A nanobody against a putative ABC transporter subunit

An arginine stood on a helix of the target, between a pair of aspartates and a stretch of aromatic and aliphatic side chains. The target was a putative ABC transport system ATP-binding protein from Desulfovibrionaceae, and the binder was a nanobody of 122 residues.

Target sequence: MTDTSLISLKDITREYVQGDNVTKVLRGVTLDILQNSFVALTGSSGSGKSTLLHILGLLDRPTAGTYTLNGSLVGTMDDDELSGLRNASFGFVFQSFYLVPYISALENVLLPGLYGPESRKALTERAEDLLNRVGLGDRSSFRPSQLSGGQQQRVALARALINRPSIIFADEPTGQLDSSTSTEIMELLSKIHDVGKTVVIVTHDEDTAAYASTHIHLTDGRIADV

Starting nanobody: QVQLQESGGGLVQAGGSLRLSCAASGNISRYFLVGWYRQAPGKERELVAGILVFGTTFYADSVKGRFTISRDNAKNTVYLQMNSLKPEDTAVYYCAVSRDFYGMPLSRYAYWGQGTQVTVSS

Predicted structure:
Amino acid sequence: MTDTSLISLKDITREYVQGDNVTKVLRGVTLDILQNSFVALTGSSGSGKSTLLHILGLLDRPTAGTYTLNGSLVGTMDDDELSGLRNASFGFVFQSFYLVPYISALENVLLPGLYGPESRKALTERAEDLLNRVGLGDRSSFRPSQLSGGQQQRVALARALINRPSIIFADEPTGQLDSSTSTEIMELLSKIHDVGKTVVIVTHDEDTAAYASTHIHLTDGRIADV
Amino acid sequence: QVQLQESGGGLVQAGGSLRLSCAASGNISRYFLVGWYRQAPGKERELVAGILVFGTTFYADSVKGRFTISRDNAKNTVYLQMNSLKPEDTAVYYCAVSRDFYGMPLSRYAYWGQGTQVTVSS
């Protein structure tokens, strides 16, 4: 049982239909994500890597194929079940941060926890602790417009941790950051992995991908030999 | 799968008021975020106002103090009261709901209405 996959994809496809046009972004992806791994999904622009990460993170449904999480098929789940599973199991970091622009950093961090069983007081205390751990304790009342890109990504990282997820998905987490800020964000992700989290990143940057121990390369919607 | 239909748009003189309604086909009390977005010609769609699942409201700075978002869970309806309207408020207004926070930033994961035109004449 020691080699059981956390996530298993089999023959995953993803197609977008606009009028009579069908665009095939994923063309049969089979892969496993092992528990406690640090995985980099790489490929050129248009390879499907962000689409694959969104399917892995249950942000998007595949057109066809099977997805198994901890041995259970997720394809039969309705939207409410998927939302609950996503919110409890996964944390997300995106290139564009996706902070809610008109509420504070602290409020952004606690948002994913609002459906959980913890009181607002307990969530607020944990959100403040997480902001401290990412170096933003003195900026908890700031709105995203008052924060640098690196500071916004630190808020997003704290948000990703609020529900104590087992997996962190990061979509181009350094894509809008300078090189020194990028190193700081990736070091934070490495620390998260070191305490037992599974981390999956999408990146086209070799220096960013080098933080991962497992590499999966996509070409034209398919896994390629590395 | 929820369906959303906006109503209440139209033409109004600057300084006037409109009330937008968004009728949902299903129970909206489950949604993490319920919000109004707008899109002016040639511009990206922007968030105008939102209600989080526990009632916290928030507003874009450009509309704060003039617009009020509310919802009636018994009627599965979301409202946007727009007062002191300006020509800059001219846009197509969209109602949207998301089952969790992560769906809202990735618009393809939210459920959207068809939009209602608001035009504010000077």

Residues are numbered sequentially along each chain, without an antibody numbering scheme. At each step, a script made one or more swaps in the running best, the best design up to that point. All structures and outcomes came from computational prediction, and none was measured.

The first step was Pro105Ile, in the binder's CDR3, and the prediction was that recognition of the target would improve. Proline had rested on the target's Tyr98, whereas isoleucine reached both Tyr98 and Phe94. A branched hydrocarbon probably covered these two loop aromatics better than the compact proline ring. The swap was carried forward.

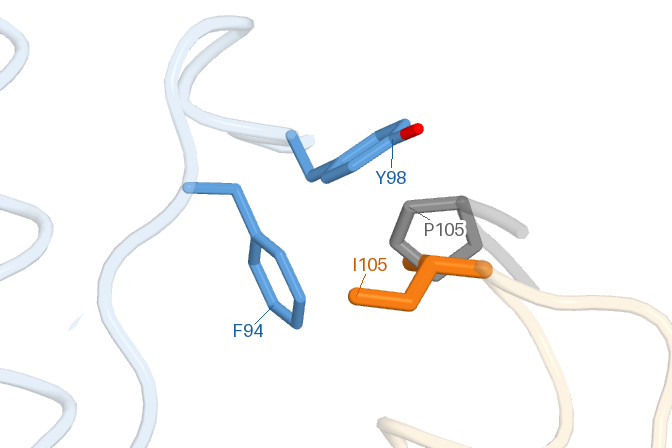
Pro105Ile beside target Phe94 and Tyr98, with the old side chain in gray, the new one in orange and target residues in blue. Only one of the repeated predictions is pictured each time, with dashes for its possible hydrogen bonds; the description keeps to bonds found in a majority of the models.

Predicted binding strength for the Tyr59Asp variant seemed level with the running best. This CDR2 position only grazed the target's Tyr102 with either side chain, which may explain why a charge could replace a ring to so little effect. Tyrosine stayed.

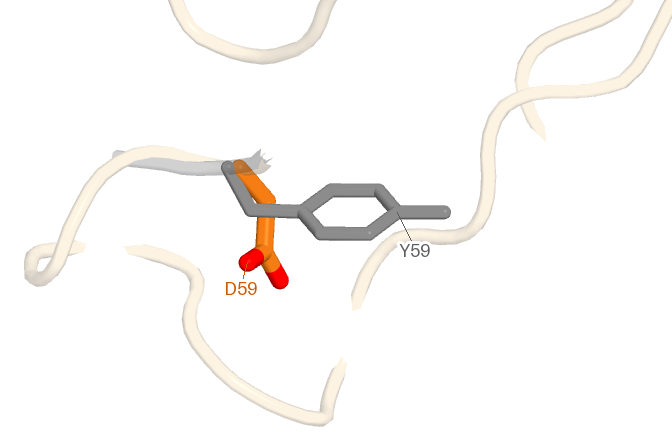
Tyr59Asp, with the old binder laid onto the new pose and no target residue near enough to draw.

For Ser98Ala, in CDR3, the model indicated improved binding. Neither residue held a steady contact with the target, so any benefit was presumably indirect. Elsewhere, binder Tyr109 gained a hydrogen bond to target His54, and binder Tyr111 gained one to target Asp79. The alanine was kept.

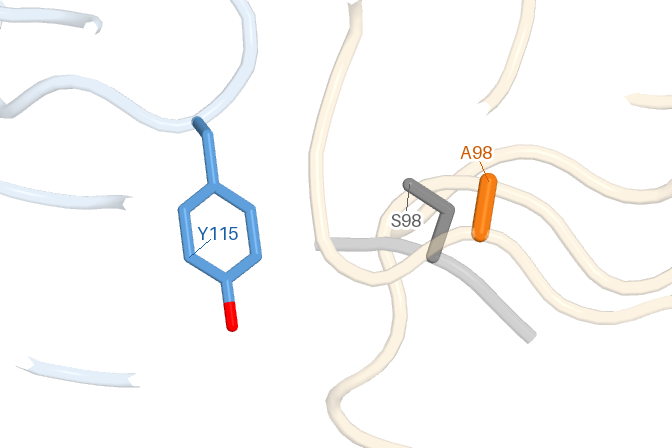
Ser98Ala, shown with target Tyr115.

The binder with Thr56Phe was predicted to match the running best. Threonine in this CDR2 position had no steady partner, and the new ring lay against target Ile103. Meanwhile binder Tyr109 lost its contacts with target His54, Leu59 and Asp60, so gain and loss may have cancelled. The swap was not adopted at this step.

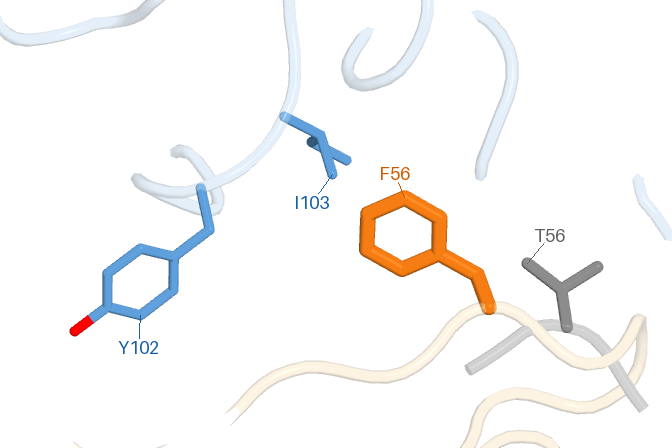
Thr56Phe near target Tyr102 and Ile103.

Should Phe32His, Ile105Pro and Tyr109Asp be made together, the prediction ran, recognition would deteriorate greatly. In CDR1, Phe32 had lain against target Leu111 and Tyr115. In CDR3, Ile105 had covered target Phe94 and Tyr98, and Tyr109 had met target His54, Leu59 and Asp60. The variant could not be placed reliably, so its contacts offered no explanation. Undoing the first step and putting a carboxylate near target Asp60 were plausible costs. All three swaps were dropped.

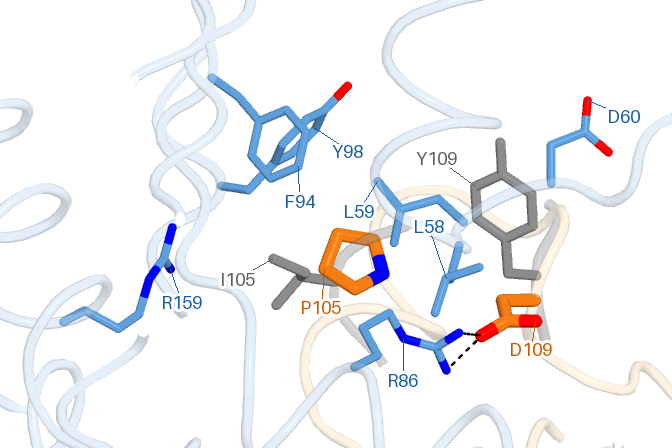
Tyr109Asp and Ile105Pro, with target residues including Leu59, Asp60, Phe94 and Tyr98.

Computed binding strength for the Tyr109Arg variant seemed about equal to that of the running best. Arginine gave up the tyrosine's contacts with target His54 and Asp60, but stayed against Leu59 and hydrogen-bonded to its backbone. It also brought a positive charge close to target Arg86. The exchange appeared to be an even one, and the running best stood.

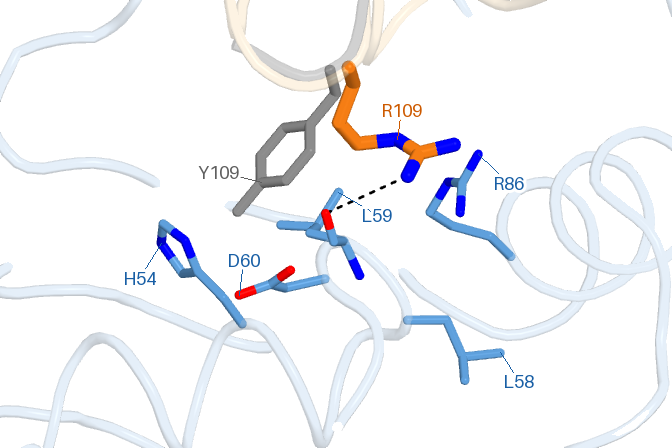
Tyr109Arg among target His54, Leu58, Leu59, Asp60 and Arg86.

For Phe54Gln, Asp100Asn and Phe101Tyr together, the model indicated impaired binding. Gln54 stayed against target Leu114 and added a hydrogen bond to its backbone, while Tyr101 kept the old ring's packing and added one to target Arg159. Asp100, however, had formed a salt bridge with target Arg86 and a hydrogen bond with Ser83, and asparagine merely brushed both. The lost charge was the likeliest cause, though it was not tested alone. The set was discarded.

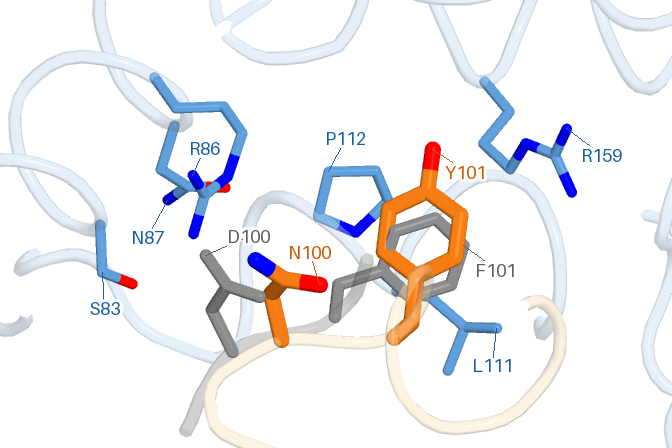
Phe101Tyr and Asp100Asn, with target residues including Ser83, Arg86, Leu111 and Arg159.

The binder with Val53Arg, Phe54Val and Tyr109Arg was predicted to outbind the running best by a wide margin. In CDR2, Arg53 replaced valine's packing on target Tyr115 with a hydrogen bond to that residue's backbone, and the smaller Val54 scarcely reached target Leu114. Arg109 behaved as before. Elsewhere, binder Phe32 gained contact with target Leu114, and binder Asp100 gained a hydrogen bond to target Asn87 and packing on Tyr115. Since Tyr109Arg alone had been neutral, the CDR2 pair probably mattered, perhaps by letting neighbouring loops settle closer. All three were carried forward.

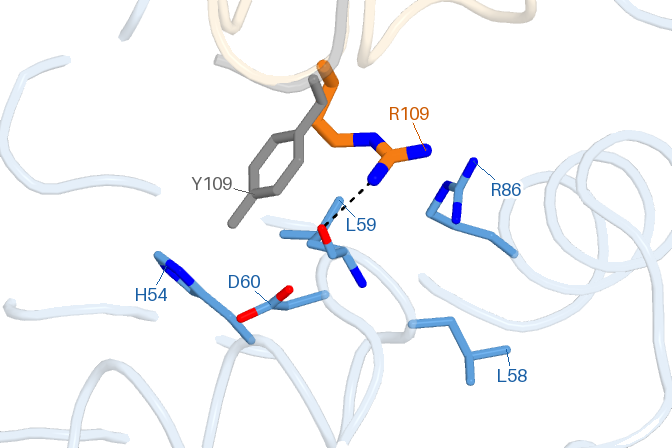
Tyr109Arg, shown with target His54, Leu58, Leu59, Asp60 and Arg86.

With Gly103Glu in CDR3, recognition was expected to deteriorate. Glycine had made no steady contact, and glutamate formed a salt bridge with target Arg86. But binder Asp100 lost its packing on target Ser83, and binder Arg109 came near target Arg61 while pairing with Asp79. The added side chain may have disturbed a loop that relied on glycine's small size or flexibility. Glycine was retained.

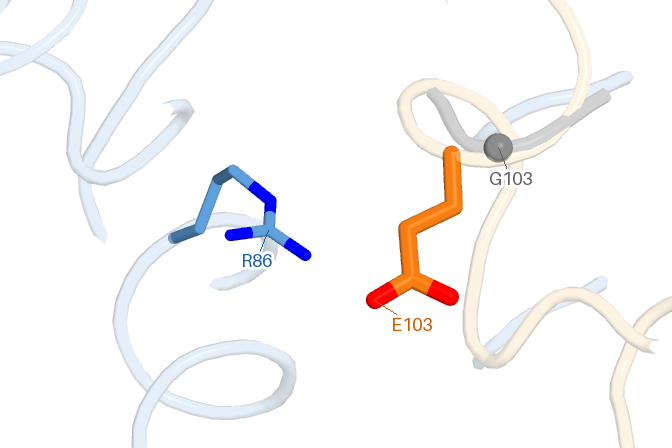
Gly103Glu beside target Arg86.

Predicted binding strength for the Arg108Gly variant seemed lower than for the running best. This CDR3 arginine had hydrogen-bonded to target His54 and the backbone of Leu59, and glycine replaced neither bond. Binder Asp100 also lost its hold on target Asn87. Either loss could have contributed, and the running best was unchanged.

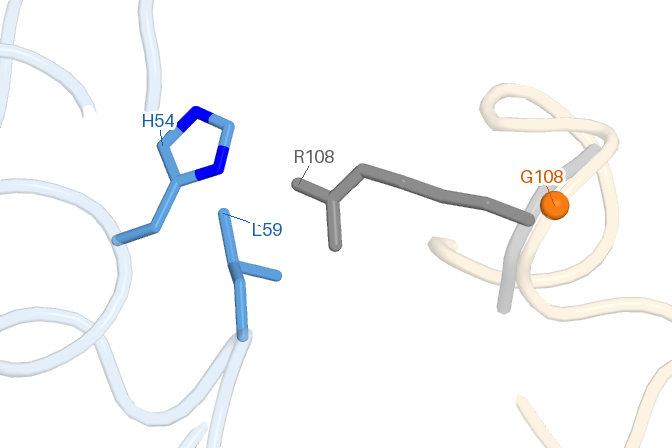
Arg108Gly near target His54 and Leu59.

For Leu33Tyr, Thr56Phe and Arg108Gly together, the model indicated improved binding. Position 33, in CDR1, had no steady target contact before or after, and Gly108 again gave up the arginine's hydrogen bonds. Where Thr56 had only skimmed target Arg120, phenylalanine lay against Glu107, Leu111 and Arg120, whose hydrocarbon portions can cradle a ring. Binder Leu52 and Val54 also closed onto target Leu114. Thr56Phe alone had been neutral in an earlier design and Arg108Gly alone unfavourable, so the gain could be assigned only to the combination, which became the running best.

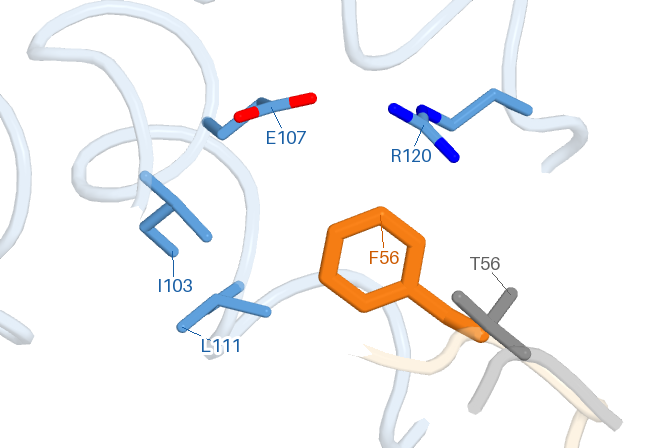
Thr56Phe among target Ile103, Glu107, Leu111 and Arg120.

The binder with Leu52Phe, Tyr102Leu and Leu106Trp was predicted to underperform the running best. Phe52 kept contact with target Leu114 and added Leu111. In CDR3, Leu102 exchanged the tyrosine's contact with target Arg86 for one with Phe94, while Trp106 left target Phe94 and Tyr98 and reached His54. The salt bridge from binder Arg99 to target Asp79 also went, as did the bond from binder Asp100 to target Asn87. Redistributing bulk may have unsettled CDR3, and none of the swaps was kept.

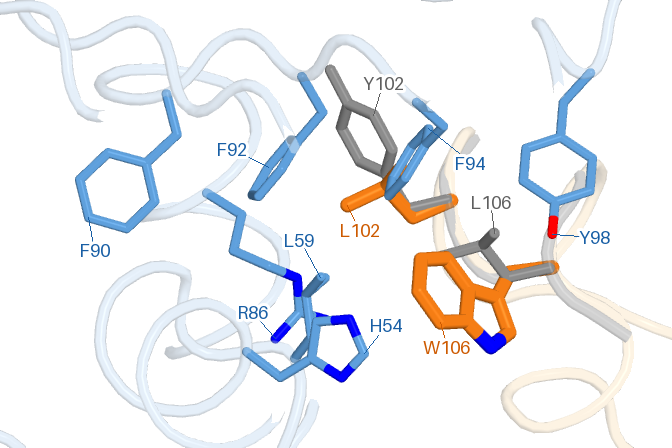
Tyr102Leu and Leu106Trp, with target residues including His54, Leu59, Arg86, Phe92, Phe94 and Tyr98.

Should Tyr111Ser be made, the prediction ran, recognition would continue essentially unaltered. The tyrosine, at the end of CDR3, had by now only a glancing contact with target Asp79, and serine had no steady one. There was apparently little to lose at this edge, and the tyrosine remained.

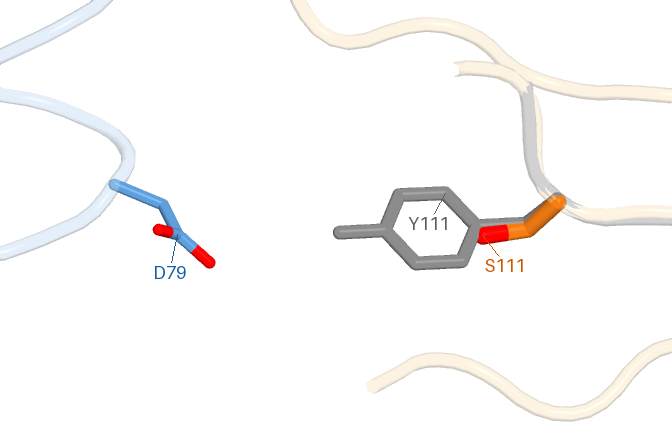
Tyr111Ser near target Asp79.

Computed binding strength for the Ile105Glu variant seemed far lower than for the running best. Both side chains lay against target Tyr98, so the contacts alone did not explain the drop. A carboxylate is costly to withdraw from water, and this largely nonpolar patch probably offered too little in return. Isoleucine stayed.

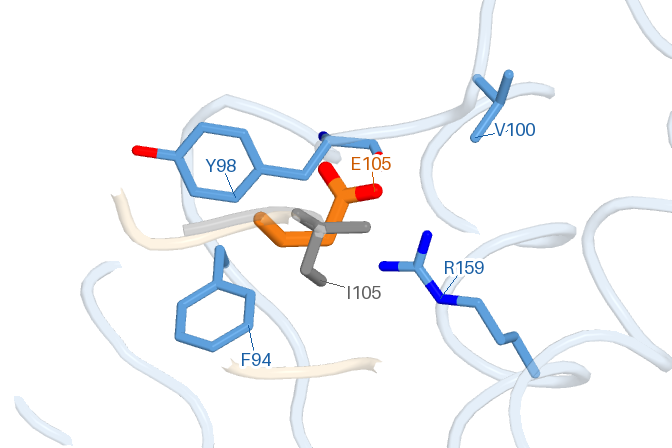
Ile105Glu among target Phe94, Tyr98, Val100 and Arg159.

For Phe32Tyr, Phe56Asp and Ile105Gly together, the model indicated severely impaired binding. Tyr32 kept its packing on target Leu114 and Tyr115 and added a hydrogen bond to the backbone of Leu111. Asp56 traded the ring's broad contact for a salt bridge with target Arg120, and Gly105 hardly reached target Tyr98. The new polar bonds apparently could not repay the lost nonpolar surface, although the share of each swap was unknown. The set was dropped.

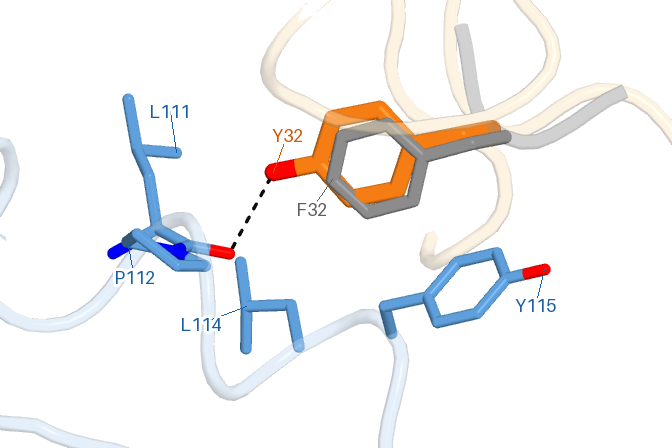
Phe32Tyr beside target Leu111, Pro112, Leu114 and Tyr115.

The binder with Arg30Ile, Arg99Lys and Phe101Trp was expected to fall short of the running best. Ile30, in CDR1, lost the arginine's salt bridge with target Asp80. Lys99 preserved the bridges to target Asp79 and Asp80 but no longer packed against Asp79. Trp101 remained on target Pro112 and Arg159 but left Leu111. These losses may together have outweighed a new hydrogen bond from binder Tyr102 to the backbone of target Phe90. The swaps were set aside.

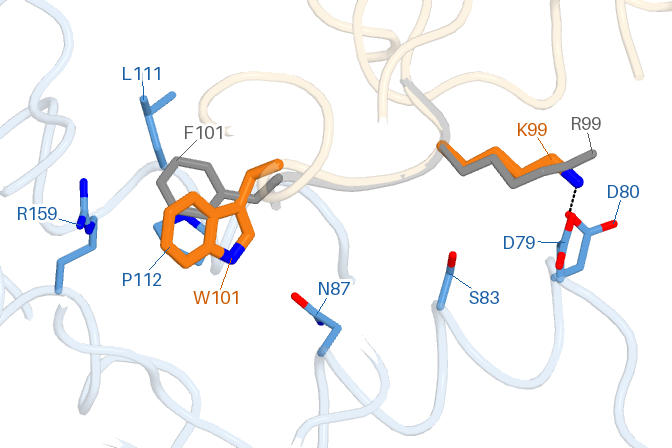
Arg99Lys and Phe101Trp, with target residues including Asp79, Asp80, Leu111, Pro112 and Arg159.

With Asp100Pro, recognition was predicted to deteriorate sharply. The aspartate had paired with target Arg86, hydrogen-bonded to Ser83 and Asn87, and rested on Tyr115. Proline offered only packing on Ser83 and a bond from its own backbone to Arg86. Binder Phe32, Arg53 and Phe56 lost contacts too, which suggested that the aspartate helped to seat all three loops, though proline's rigidity may have added to the damage. Aspartate was retained.

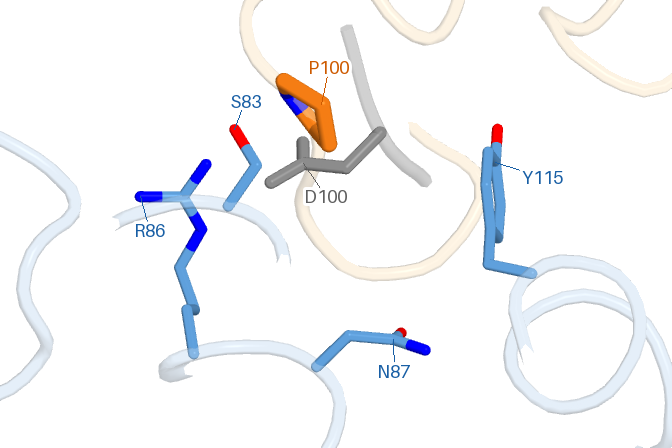
Asp100Pro among target Ser83, Arg86, Asn87 and Tyr115.

The overall best was the design from the eleventh step, carrying Leu33Tyr, Val53Arg, Phe54Val, Thr56Phe, Ser98Ala, Pro105Ile, Arg108Gly and Tyr109Arg. Its predicted binding was far better than that of the starting nanobody, and its interface was modelled with confidence.

Final nanobody: QVQLQESGGGLVQAGGSLRLSCAASGNISRYFYVGWYRQAPGKERELVAGILRVGFTFYADSVKGRFTISRDNAKNTVYLQMNSLKPEDTAVYYCAVARDFYGMILSGRAYWGQGTQVTVSS

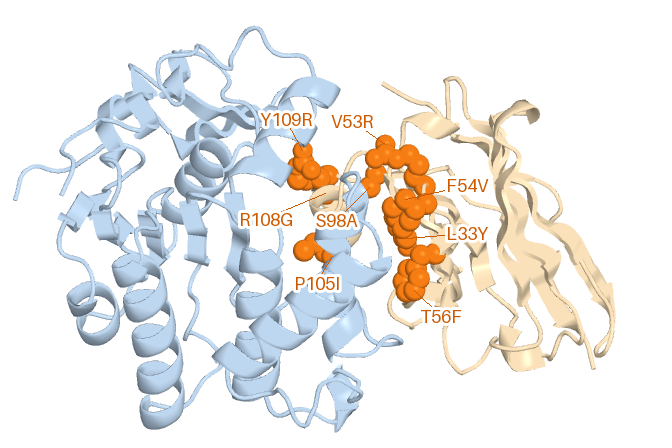
The whole final complex, with the target in pale blue, the binder in pale orange and side chains that differ from the start as orange spheres.

The predictions favoured a binder built around two CDR3 residues: an aspartate at 100, facing the target's helical Ser83, Arg86 and Asn87, and a branched hydrophobic residue at 105, against target Tyr98. Single swaps supported both, and also favoured glycine over glutamate at binder position 103 and alanine over serine at 98.

Evidence for the rest came mostly from grouped swaps. Binder Phe101, Tyr102 and Leu106 covered the surface around target Leu59, Phe92, Phe94 and Pro112, while binder Phe32, Leu52, Val54 and Phe56 supplied nonpolar contact along the helix bearing target Leu111 and Leu114. Binder arginines at 30 and 99 answered target Asp79 and Asp80, and those at 53 and 109 bonded to the target's backbone. Binder positions 59 and 111 tolerated the swaps tried. The predictions disfavoured removing the carboxylate at binder position 100 or adding one at 105, as well as combinations that stripped nonpolar surface or put tryptophan at 101 or 106. A new hydrogen bond or salt bridge was no assurance of better predicted binding when it came at the expense of the central aspartate's contacts or the packing around them.